# A nanobody against a plant kinase-domain protein

Let's begin with a phenylalanine. It sits on a strand of our target, a pyridoxamine kinase/phosphomethylpyrimidine kinase domain-containing protein from rosids, and all three binding loops of our starting nanobody reach its ring.

Here is the target, possibly one domain of the full protein: MEMQRDSGSITKDHLGFRVPHVLTVAGSDSGAGAGIQADLKACAARGVYCSTVITAVTAQNTVGVQGVDIVPEDFVAKQLRSVLSDMQVDVVVFLSYYFRIWTIV

And here is the starting binder: EVQLQASGGGLVQAGGSLRLSCAASRSLSSLLKMGWYRQAPGKQRELVASIILDRRFGYPDSVKGRFAISRDNAENTVYLQMNSLKPEDTAVYYCNTIDALLREFWGQGTQVTVSS

In silico complex, binder last:
């Protein structure tokens, strides 16, 4: 039996145990092989709750990137603030598909 | 691009306090994460404080309760307040940042020496 919960309970499993929460900061890949799409799928497969901050939106498939729309700096920060102000995040991961940066908090 | 300038290092007696400053060449509001790292001779660089926006703070157990990171948007400066200093805190201290394009930038180090 599935029951809807308020926003505070979306990070718990059916037994009441807290589900780990990863926030991934990365680009959006329309081909879903990388970026926040790949991160979301990986988290879902492992039973980890995953929220996202999108730094760039790409028009992308398996053979390359055909276009990039960079998300404005203040809107990247706004996404990050929205998640961090409300949700309990266990790990923040900063990954850039287009910029070689790796950072674990 | 972001240029960072760390300052405020020096010689201090054990039990003393010191405040490091990291001035940024851009508004701090455009930066996602600021951090302080340290490196002692013969050791790997280690994180000692982090702040994401003005919301999430991180400290390793070795400095928790003694060190505090803060930021001043008006002065474009991030601080590391270091209290109850120990000889083991002797190291070169570096600040770094991650911007909204996920580029990482590092400042020059500032030496902190804690005498027994």
């Amino acid at each position: 039996m599935e029951m809807q919960r308020d926003s505070g309970s979306i990070t718990k499993d059916h037994l009441g145990f807290r589900v780990p929460h990863v926030l991934t900061v990365a680009g959006s890949d329309s081909g879903a092989g990388a970026g926040i799409q790949a991160d979301l799928k990986a988290c879902a497969a492992r039973g980890v709750y995953c929220s996202t901050v999108i730094t760039a939106v790409t028009a992308q498939n398996t053979v390359g990137v055909q276009g990039v729309d960079i998300v404005p700096e203040d809107f990247v920060a706004k996404q990050l603030r929205s998640v961090l102000s409300d949700m309990q995040v266990d790990v923040v991961v900063f990954l850039s598909y287009y910029f070689r940066i790796w950072t674990i908090v | 691009e972001v240029q960072l300038q760390a300052s405020g290092g020096g010689l201090v007696q054990a039990g003393g306090s010191l405040r490091l400053s990291c001035a940024a060449s851009r508004s701090l509001s455009s930066l996602l994460k600021m951090g302080w790292y340290r490196q002692a001779p013969g050791k790997q660089r280690e994180l000692v404080a982090s702040i994401i926006l003005d919301r999430r703070f991180g400290y390793p157990d070795s400095v928790k309760g003694r060190f505090a990171i803060s930021r001043d948007n008006a002065e474009n400066t991030v601080y590391l307040q270091m209290n109850s200093l120990k000889p083991e805190d002797t190291a070169v201290y570096y600040c770094n940042t991650i911007d909204a394009l996920l580029r990482e930038f590092w400042g020059q180090g500032t030496q902190v020496t804690v005498s027994s």

Every structure and every change in binding we discuss is a prediction, not a measurement. Numbering runs sequentially along each chain, not by an antibody scheme.

That phenylalanine is the target's F94. Nearby, a target helix presents V76, A77, L80 and L84, along with the charged E73 and R81. At each step, a script changes the binder's best design so far, which we call the template.

## 1. K33P

We start in CDR1, where the binder's K33 rests against the target's F94. K33P versus the template: predicted binding is far worse. No reliable bound arrangement emerges. Proline restricts the backbone and lacks an amide hydrogen, so it may distort the loop. We keep the lysine.

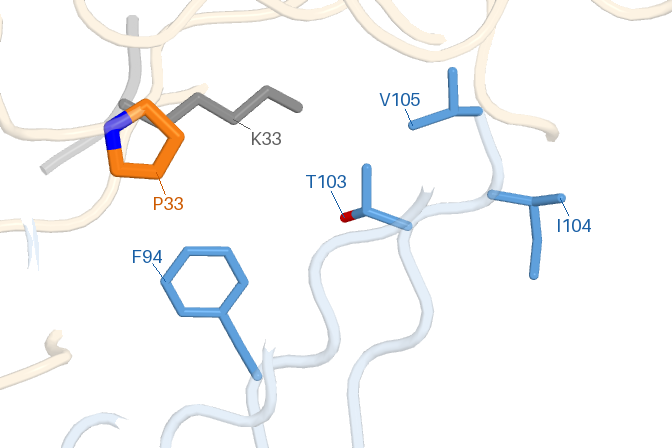
K33P near the target's F94, T103, I104 and V105, with the old side chain gray, the new one orange and target residues blue. Here and below, any dashes link polar atoms that lie close in one sampled model; a bond that most other predictions lack is treated as absent in the text.

## 2. K33L+G58N

The same lysine on F94 becomes leucine, and G58 in CDR2, which has no steady target contact, becomes asparagine. Carrying K33L+G58N, the binder is predicted to bind better than the template.

L33 keeps the F94 contact, while N58 leans on the target's I104 and hydrogen-bonds to its backbone. Elsewhere, the binder's L101 loses the target's F99. A nonpolar partner for the ring and an added hydrogen bond could each help; we cannot separate them. This becomes the template.

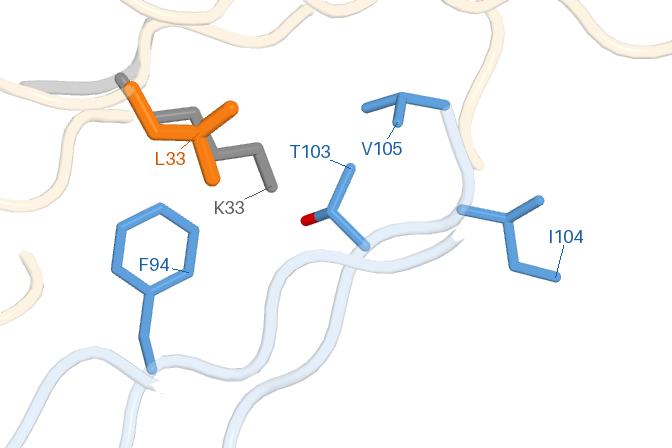
K33L with the target's F94, T103, I104 and V105.

## 3. R56Y

In this template, R56 of CDR2 hydrogen-bonds to the target backbone at L84 and M87 and lies against L84 and V105. R56Y appears to have no effect on predicted binding.

The tyrosine meets the target's L84 and I104 without those hydrogen bonds. The binder shifts, its I52 leaving L84 and its R55 leaving S85. Perhaps the ring's packing offsets the losses. R56 stays.

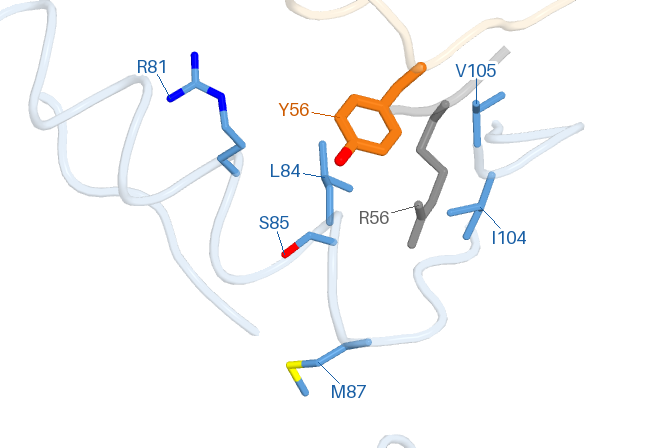
R56Y among the target's L84, S85, M87, I104 and V105.

## 4. L33I

Now the binder's L33, against the target's F94, becomes its isomer. Carrying L33I, the modelled complex appears far less stable than the template's.

We get no trustworthy placement of the binder. Isoleucine is about as hydrophobic as leucine but branches right next to the backbone, so shape is the likely problem. We keep leucine.

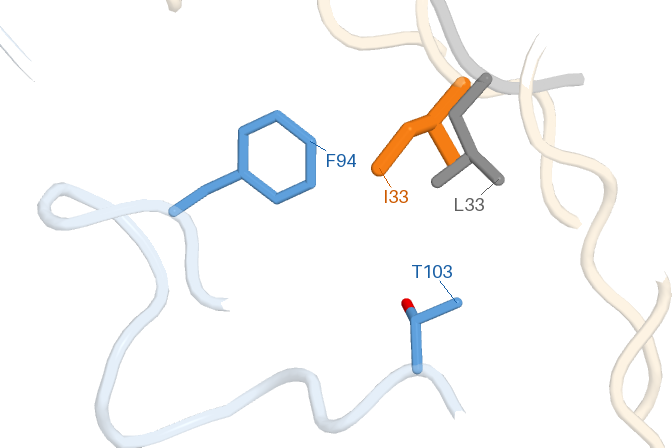
L33I beside the target's F94 and T103.

## 5. L53M+N58V

Both changes are in CDR2, where L53 contacts the target's L80 and R81, and N58 holds I104. Against the template, L53M+N58V comes out worse in predicted binding.

M53 trades the target's R81 for A77, and V58 only grazes W102, lacking a side chain that can hydrogen-bond. The binder's I52 also comes off L80 and L84. Either change could be loosening the loop, and neither is kept.

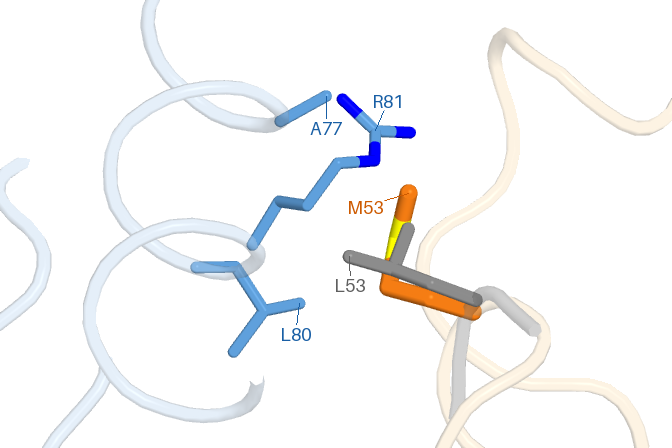
L53M beside the target's A77, L80 and R81.

## 6. L33H

Back to the binder's L33 and its partner, the target's F94. With L33H, predicted binding is about level with the template's.

Histidine keeps F94 and reaches the target's I101, and the binder's I52 picks up T103. A fairly polar ring seems to fit, then; like leucine, it branches farther from the backbone than isoleucine does. The template stands.

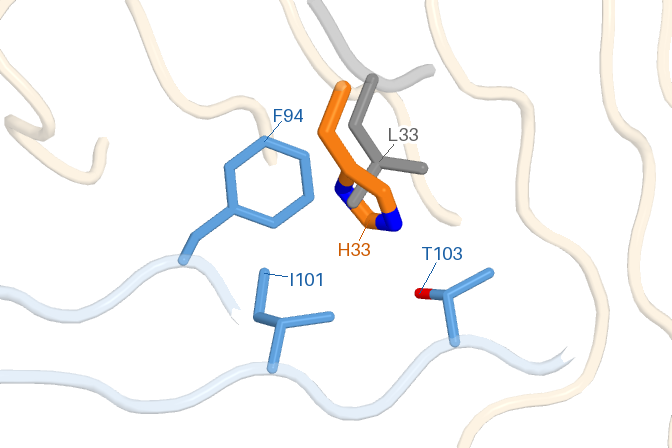
L33H with the target's F94, I101 and T103.

## 7. L32I+R56F

L32 of CDR1 nestles among the target's V76, A77, L80 and F94, while R56 bonds to the backbone of L84 and M87. L32I+R56F appears to impair predicted binding severely.

The binder finds no convincing position. Since an aromatic ring at 56 was tolerated in step 3, I suspect the altered branching at 32, though this pair cannot prove it. Both changes are dropped.

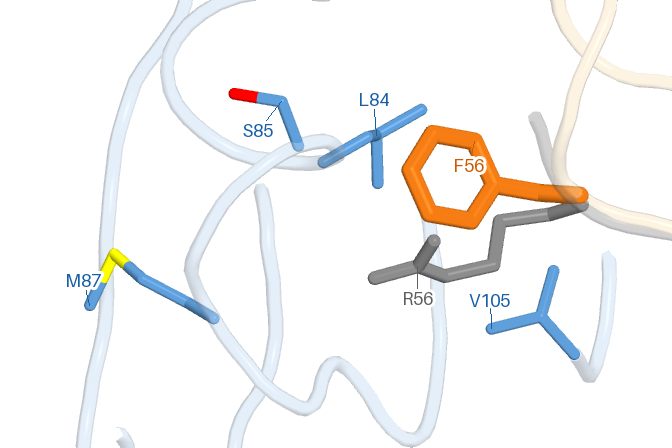
R56F, overlaid on the template's pose, with the target's L84, S85, M87 and V105.

## 8. L33F+L101R

The binder's L33 touches the target's F94, and L101 in CDR3 touches I70. Carrying L33F+L101R, the modelled complex appears more stable than the template's.

F33 sets one aromatic ring against another at F94. R101 keeps I70 and adds hydrogen bonds to the target backbone at T55 and V71. Arginine plausibly suits this spot because its stem can pack while its tip reaches backbone carbonyls. Either change may be responsible, and both enter the template.

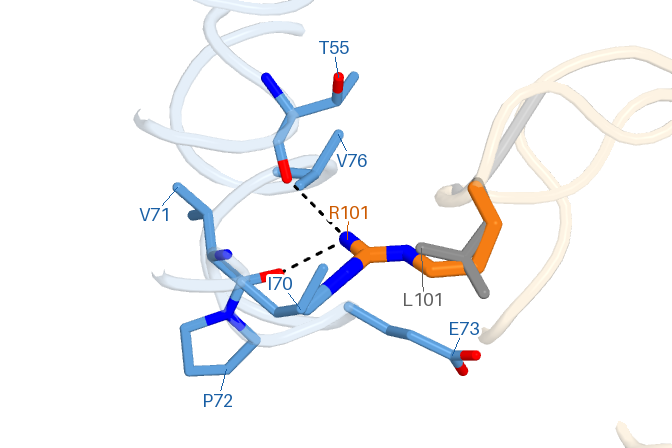
L101R with the target's T55, I70, V71, P72, E73 and V76.

## 9. L102R

Next door in CDR3, L102 lies against the target's V25, T55, F94, L95 and S96. L102R versus the template: equivalent in predicted binding.

The arginine gives up F94 and S96, reaches A26 and hydrogen-bonds to the backbone of V25. That looks like an even trade of packing for polar contact. L102 stays.

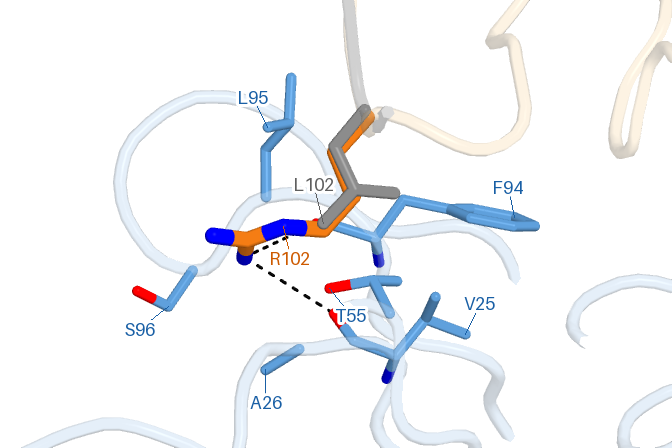
L102R among the target's V25, A26, T55, F94, L95 and S96.

## 10. S30I

S30 in CDR1 only brushes the target's E73. Carrying S30I, the binder is predicted to improve on the template.

Isoleucine settles against E73. Remember that glutamate has a nonpolar stem, and covering it is a plausible source of the gain. The improvement comes even though the binder's I52 loses F94 and its D99 now sits near the like charge of E73. I30 joins the template.

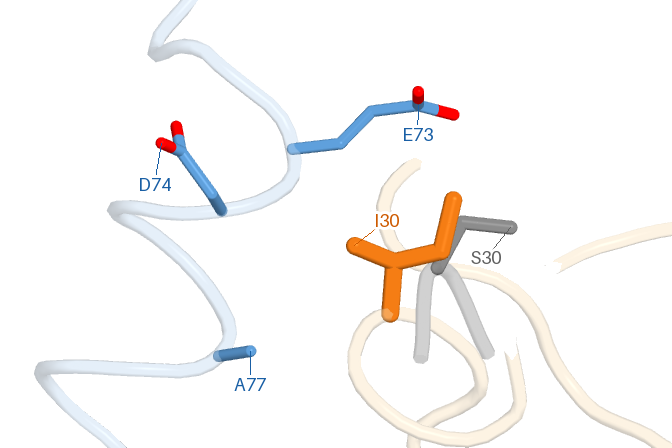
S30I beside the target's E73, D74 and A77.

## 11. I30Y

That same binder isoleucine, resting on the target's E73, now becomes tyrosine. I30Y appears to weaken predicted binding.

The tyrosine still lies against E73, so the contacts do not explain the loss. A compact aliphatic group may simply fit this helix surface better than a broad ring. We keep I30.

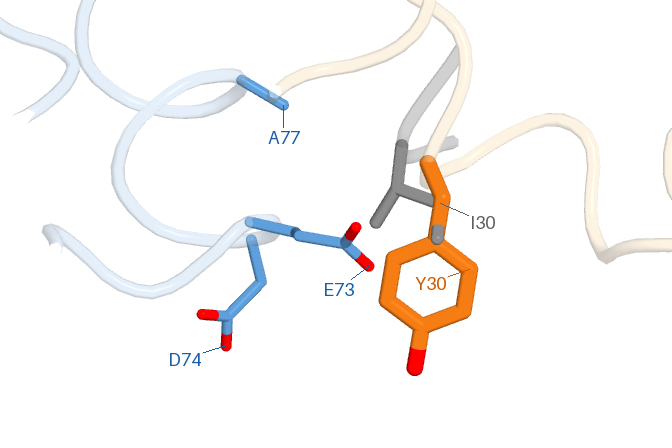
I30Y beside the target's E73, D74 and A77.

## 12. L32H+A100G

The binder's L32 sits among the target's V76, A77, L80 and F94, and A100 in CDR3 touches E73 and V76. Carrying L32H+A100G, the modelled complex appears far less stable than the template's.

No dependable binding mode remains. Histidine brings polarity into a hydrophobic patch, while glycine removes a methyl group and makes the loop more flexible. Either could do the damage, and we keep neither.

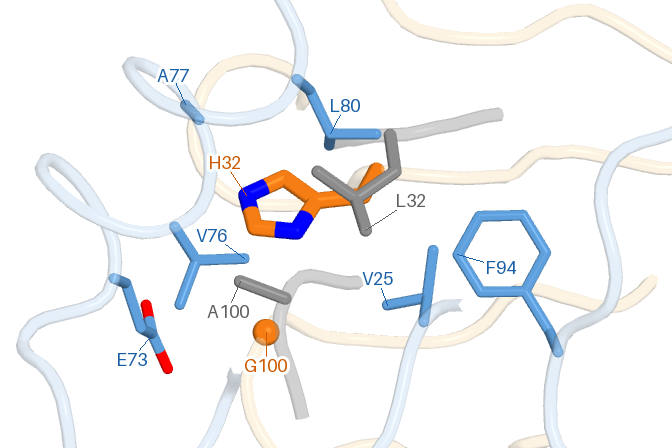
L32H+A100G with the target's V25, E73, V76, A77, L80 and F94.

## 13. L32G+L102K

Here two binder leucines change: L32, between the target's helix and F94, and L102, which spans V25, T55 and F94 through S96. Against the template, L32G+L102K is predicted to bind far worse.

The binder cannot be placed with any certainty. Position 102 has already accepted a positive charge, so the likelier cause is the cavity glycine would leave at 32. Both leucines stay.

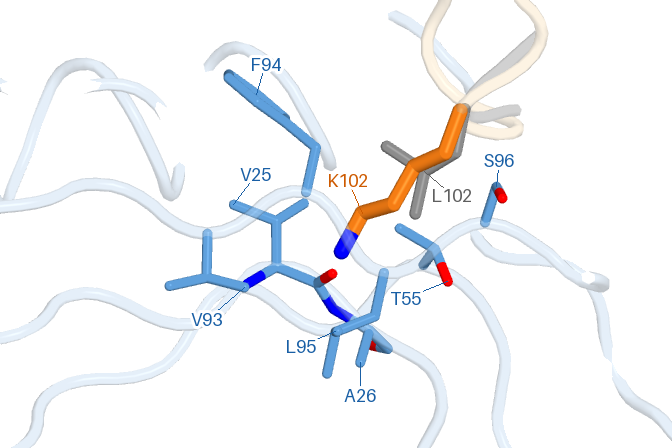
L102K, overlaid on the template's pose, with the target's V25, T55, F94, L95 and S96.

## 14. R55K+R56E

In CDR2, R55 rests on the target's L84 and S85, and R56 touches L84 and bonds to the backbone there and at M87. With R55K+R56E, the binder's predicted affinity is essentially unchanged from the template's.

K55 keeps the same partners, and E56 stays on L84 without the hydrogen bonds. Even a charge reversal passes in this pair, suggesting that those bonds contribute little overall. The template stands.

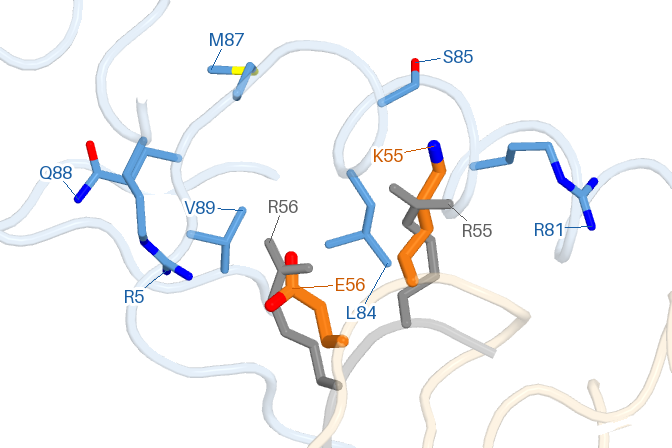
R55K+R56E near the target's R81, L84, S85, M87 and V89.

## 15. S29W+R56F

S29 of CDR1 skims the target's A77 and R81, while R56 holds the backbone at L84 and M87. S29W+R56F appears to impair predicted binding.

For all its size, W29 still only skims the same residues. F56 loses the hydrogen bonds and scarcely reaches L84, although the binder's I52 regains F94. Two large hydrophobic groups with little to bury against may be a liability, but we cannot apportion the loss. Neither is kept.

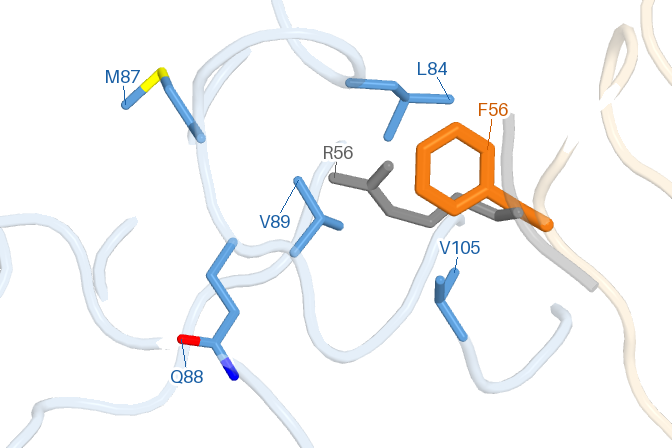
R56F with the target's L84, M87, Q88, V89 and V105.

## 16. L102N

We return to the binder's L102, against the target's V25, T55, F94, L95 and S96. Carrying L102N, the modelled complex appears as stable as the template's.

Asparagine's contacts narrow to V25 and L95, but it hydrogen-bonds to the backbone of both. As with arginine, polar contacts seem to make up for lost packing. We stay with leucine.

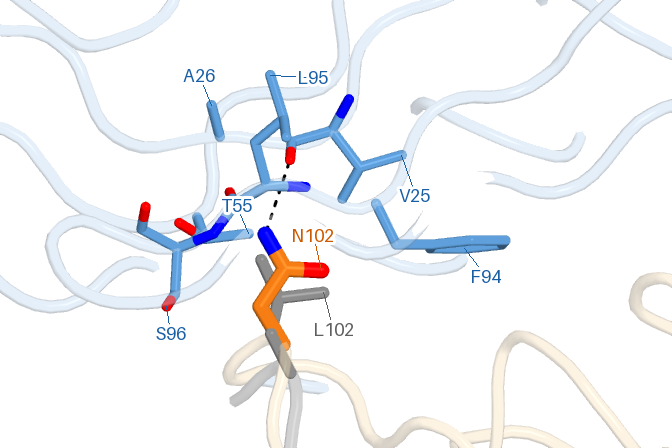
L102N among the target's V25, A26, T55, F94, L95 and S96.

## 17. R56K+L102V

This step shortens the binder's R56, bonded to the target's L84 and M87, and its L102, which reaches from V25 and T55 to the F94 region. R56K+L102V versus the template: about the same predicted binding.

K56 makes only glancing contact with the target's V105. V102 keeps F94, L95 and S96 but loses V25 and T55. Nothing obvious compensates, so both positions may simply be forgiving. The template is unchanged.

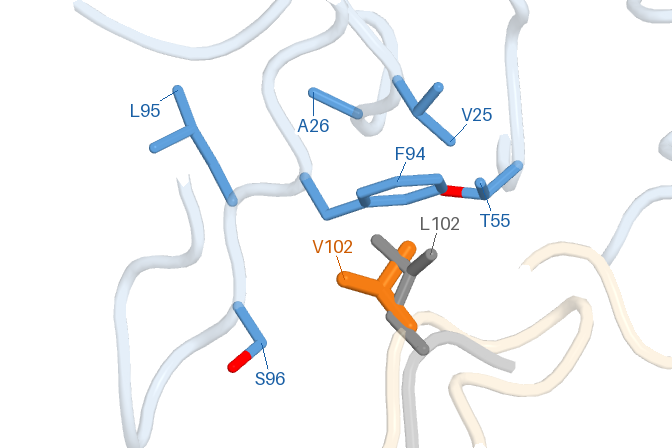
L102V among the target's V25, A26, T55, F94, L95 and S96.

## 18. R26E+I52T

R26 of CDR1 forms a salt bridge with the target's E73, and I52 of CDR2 lies against L80, L84, V92 and V105. Carrying R26E+I52T, the binder is predicted to bind far more weakly than the template.

No credible complex emerges. Glutamate would turn attraction to E73 into repulsion, and threonine would put a hydroxyl on a hydrophobic surface. Either might be enough, and both are discarded.

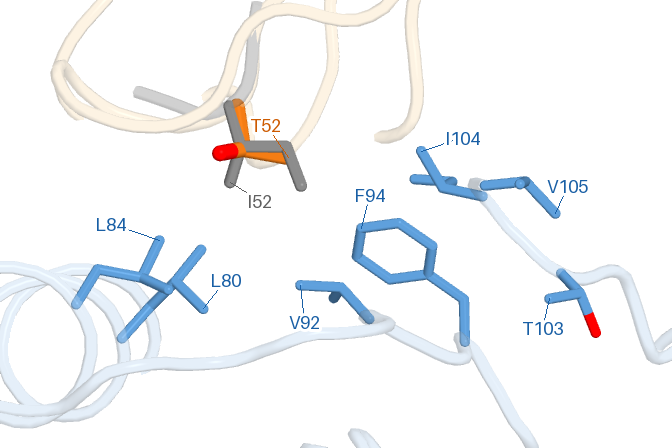
I52T with the target's L80, L84, V92, F94 and V105.

## 19. F33Y+R56K

The binder's F33 contacts the target's F94 and T103, and R56 bonds to the backbone at L84 and M87. F33Y+R56K appears to leave predicted binding about where it is.

Y33 keeps F94 but loses T103. K56 bonds to the target backbone at V89 and touches V105, and the binder's I52 recovers F94. These small exchanges seem to balance, and the template stands.

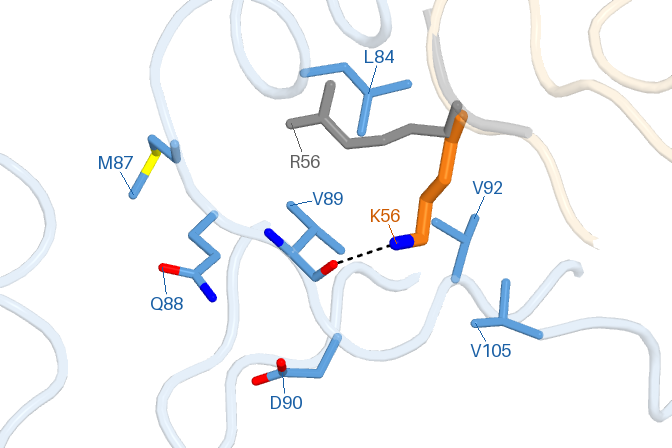
R56K with the target's L84, M87, V89, D90, V92 and V105.

## What this target wants

The best design is the template from step 10, carrying S30I+K33F+G58N+L101R. Its interface is modelled with confidence, and it is predicted to bind far better than the start.

Here is its sequence: EVQLQASGGGLVQAGGSLRLSCAASRSLSILLFMGWYRQAPGKQRELVASIILDRRFNYPDSVKGRFAISRDNAENTVYLQMNSLKPEDTAVYYCNTIDARLREFWGQGTQVTVSS

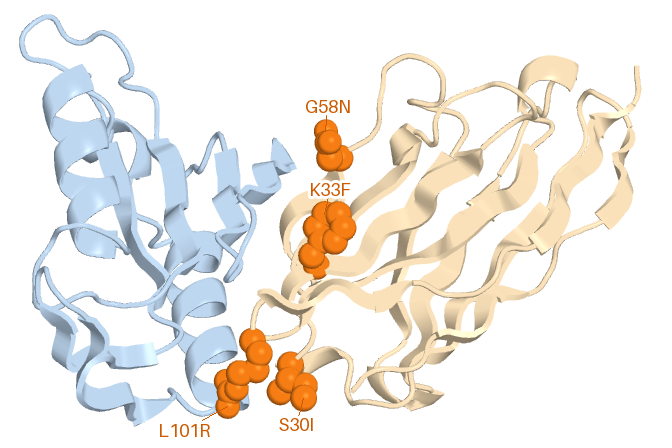
The whole final complex, with the target pale blue, the binder pale orange and side chains that differ from the start as orange spheres.

The predictions favor a hydrophobic core on the target's F94 and neighboring helix, supplied by the binder's L32, F33, I52, L53, I98 and A100. Keep leucine at 32: every variant replacing it fares far worse, though each carries a second change. At 33, leucine or a ring fits, while proline and isoleucine are strongly disfavored.

Around the target's E73, the predictions favor isoleucine at binder position 30 over serine or tyrosine, and retaining the R26 salt bridge. Arginine at 101 and asparagine at 58 can reach the target backbone, but each arrives with a partner change, and N58 is not among the final design's steady contacts. Binder positions 56 and 102 accept varied side chains, with no predicted gain.

What the predictions suggest avoiding is bulk that finds no partner, a negative charge in place of R26, and polar groups or cavities at binder positions 32 and 52.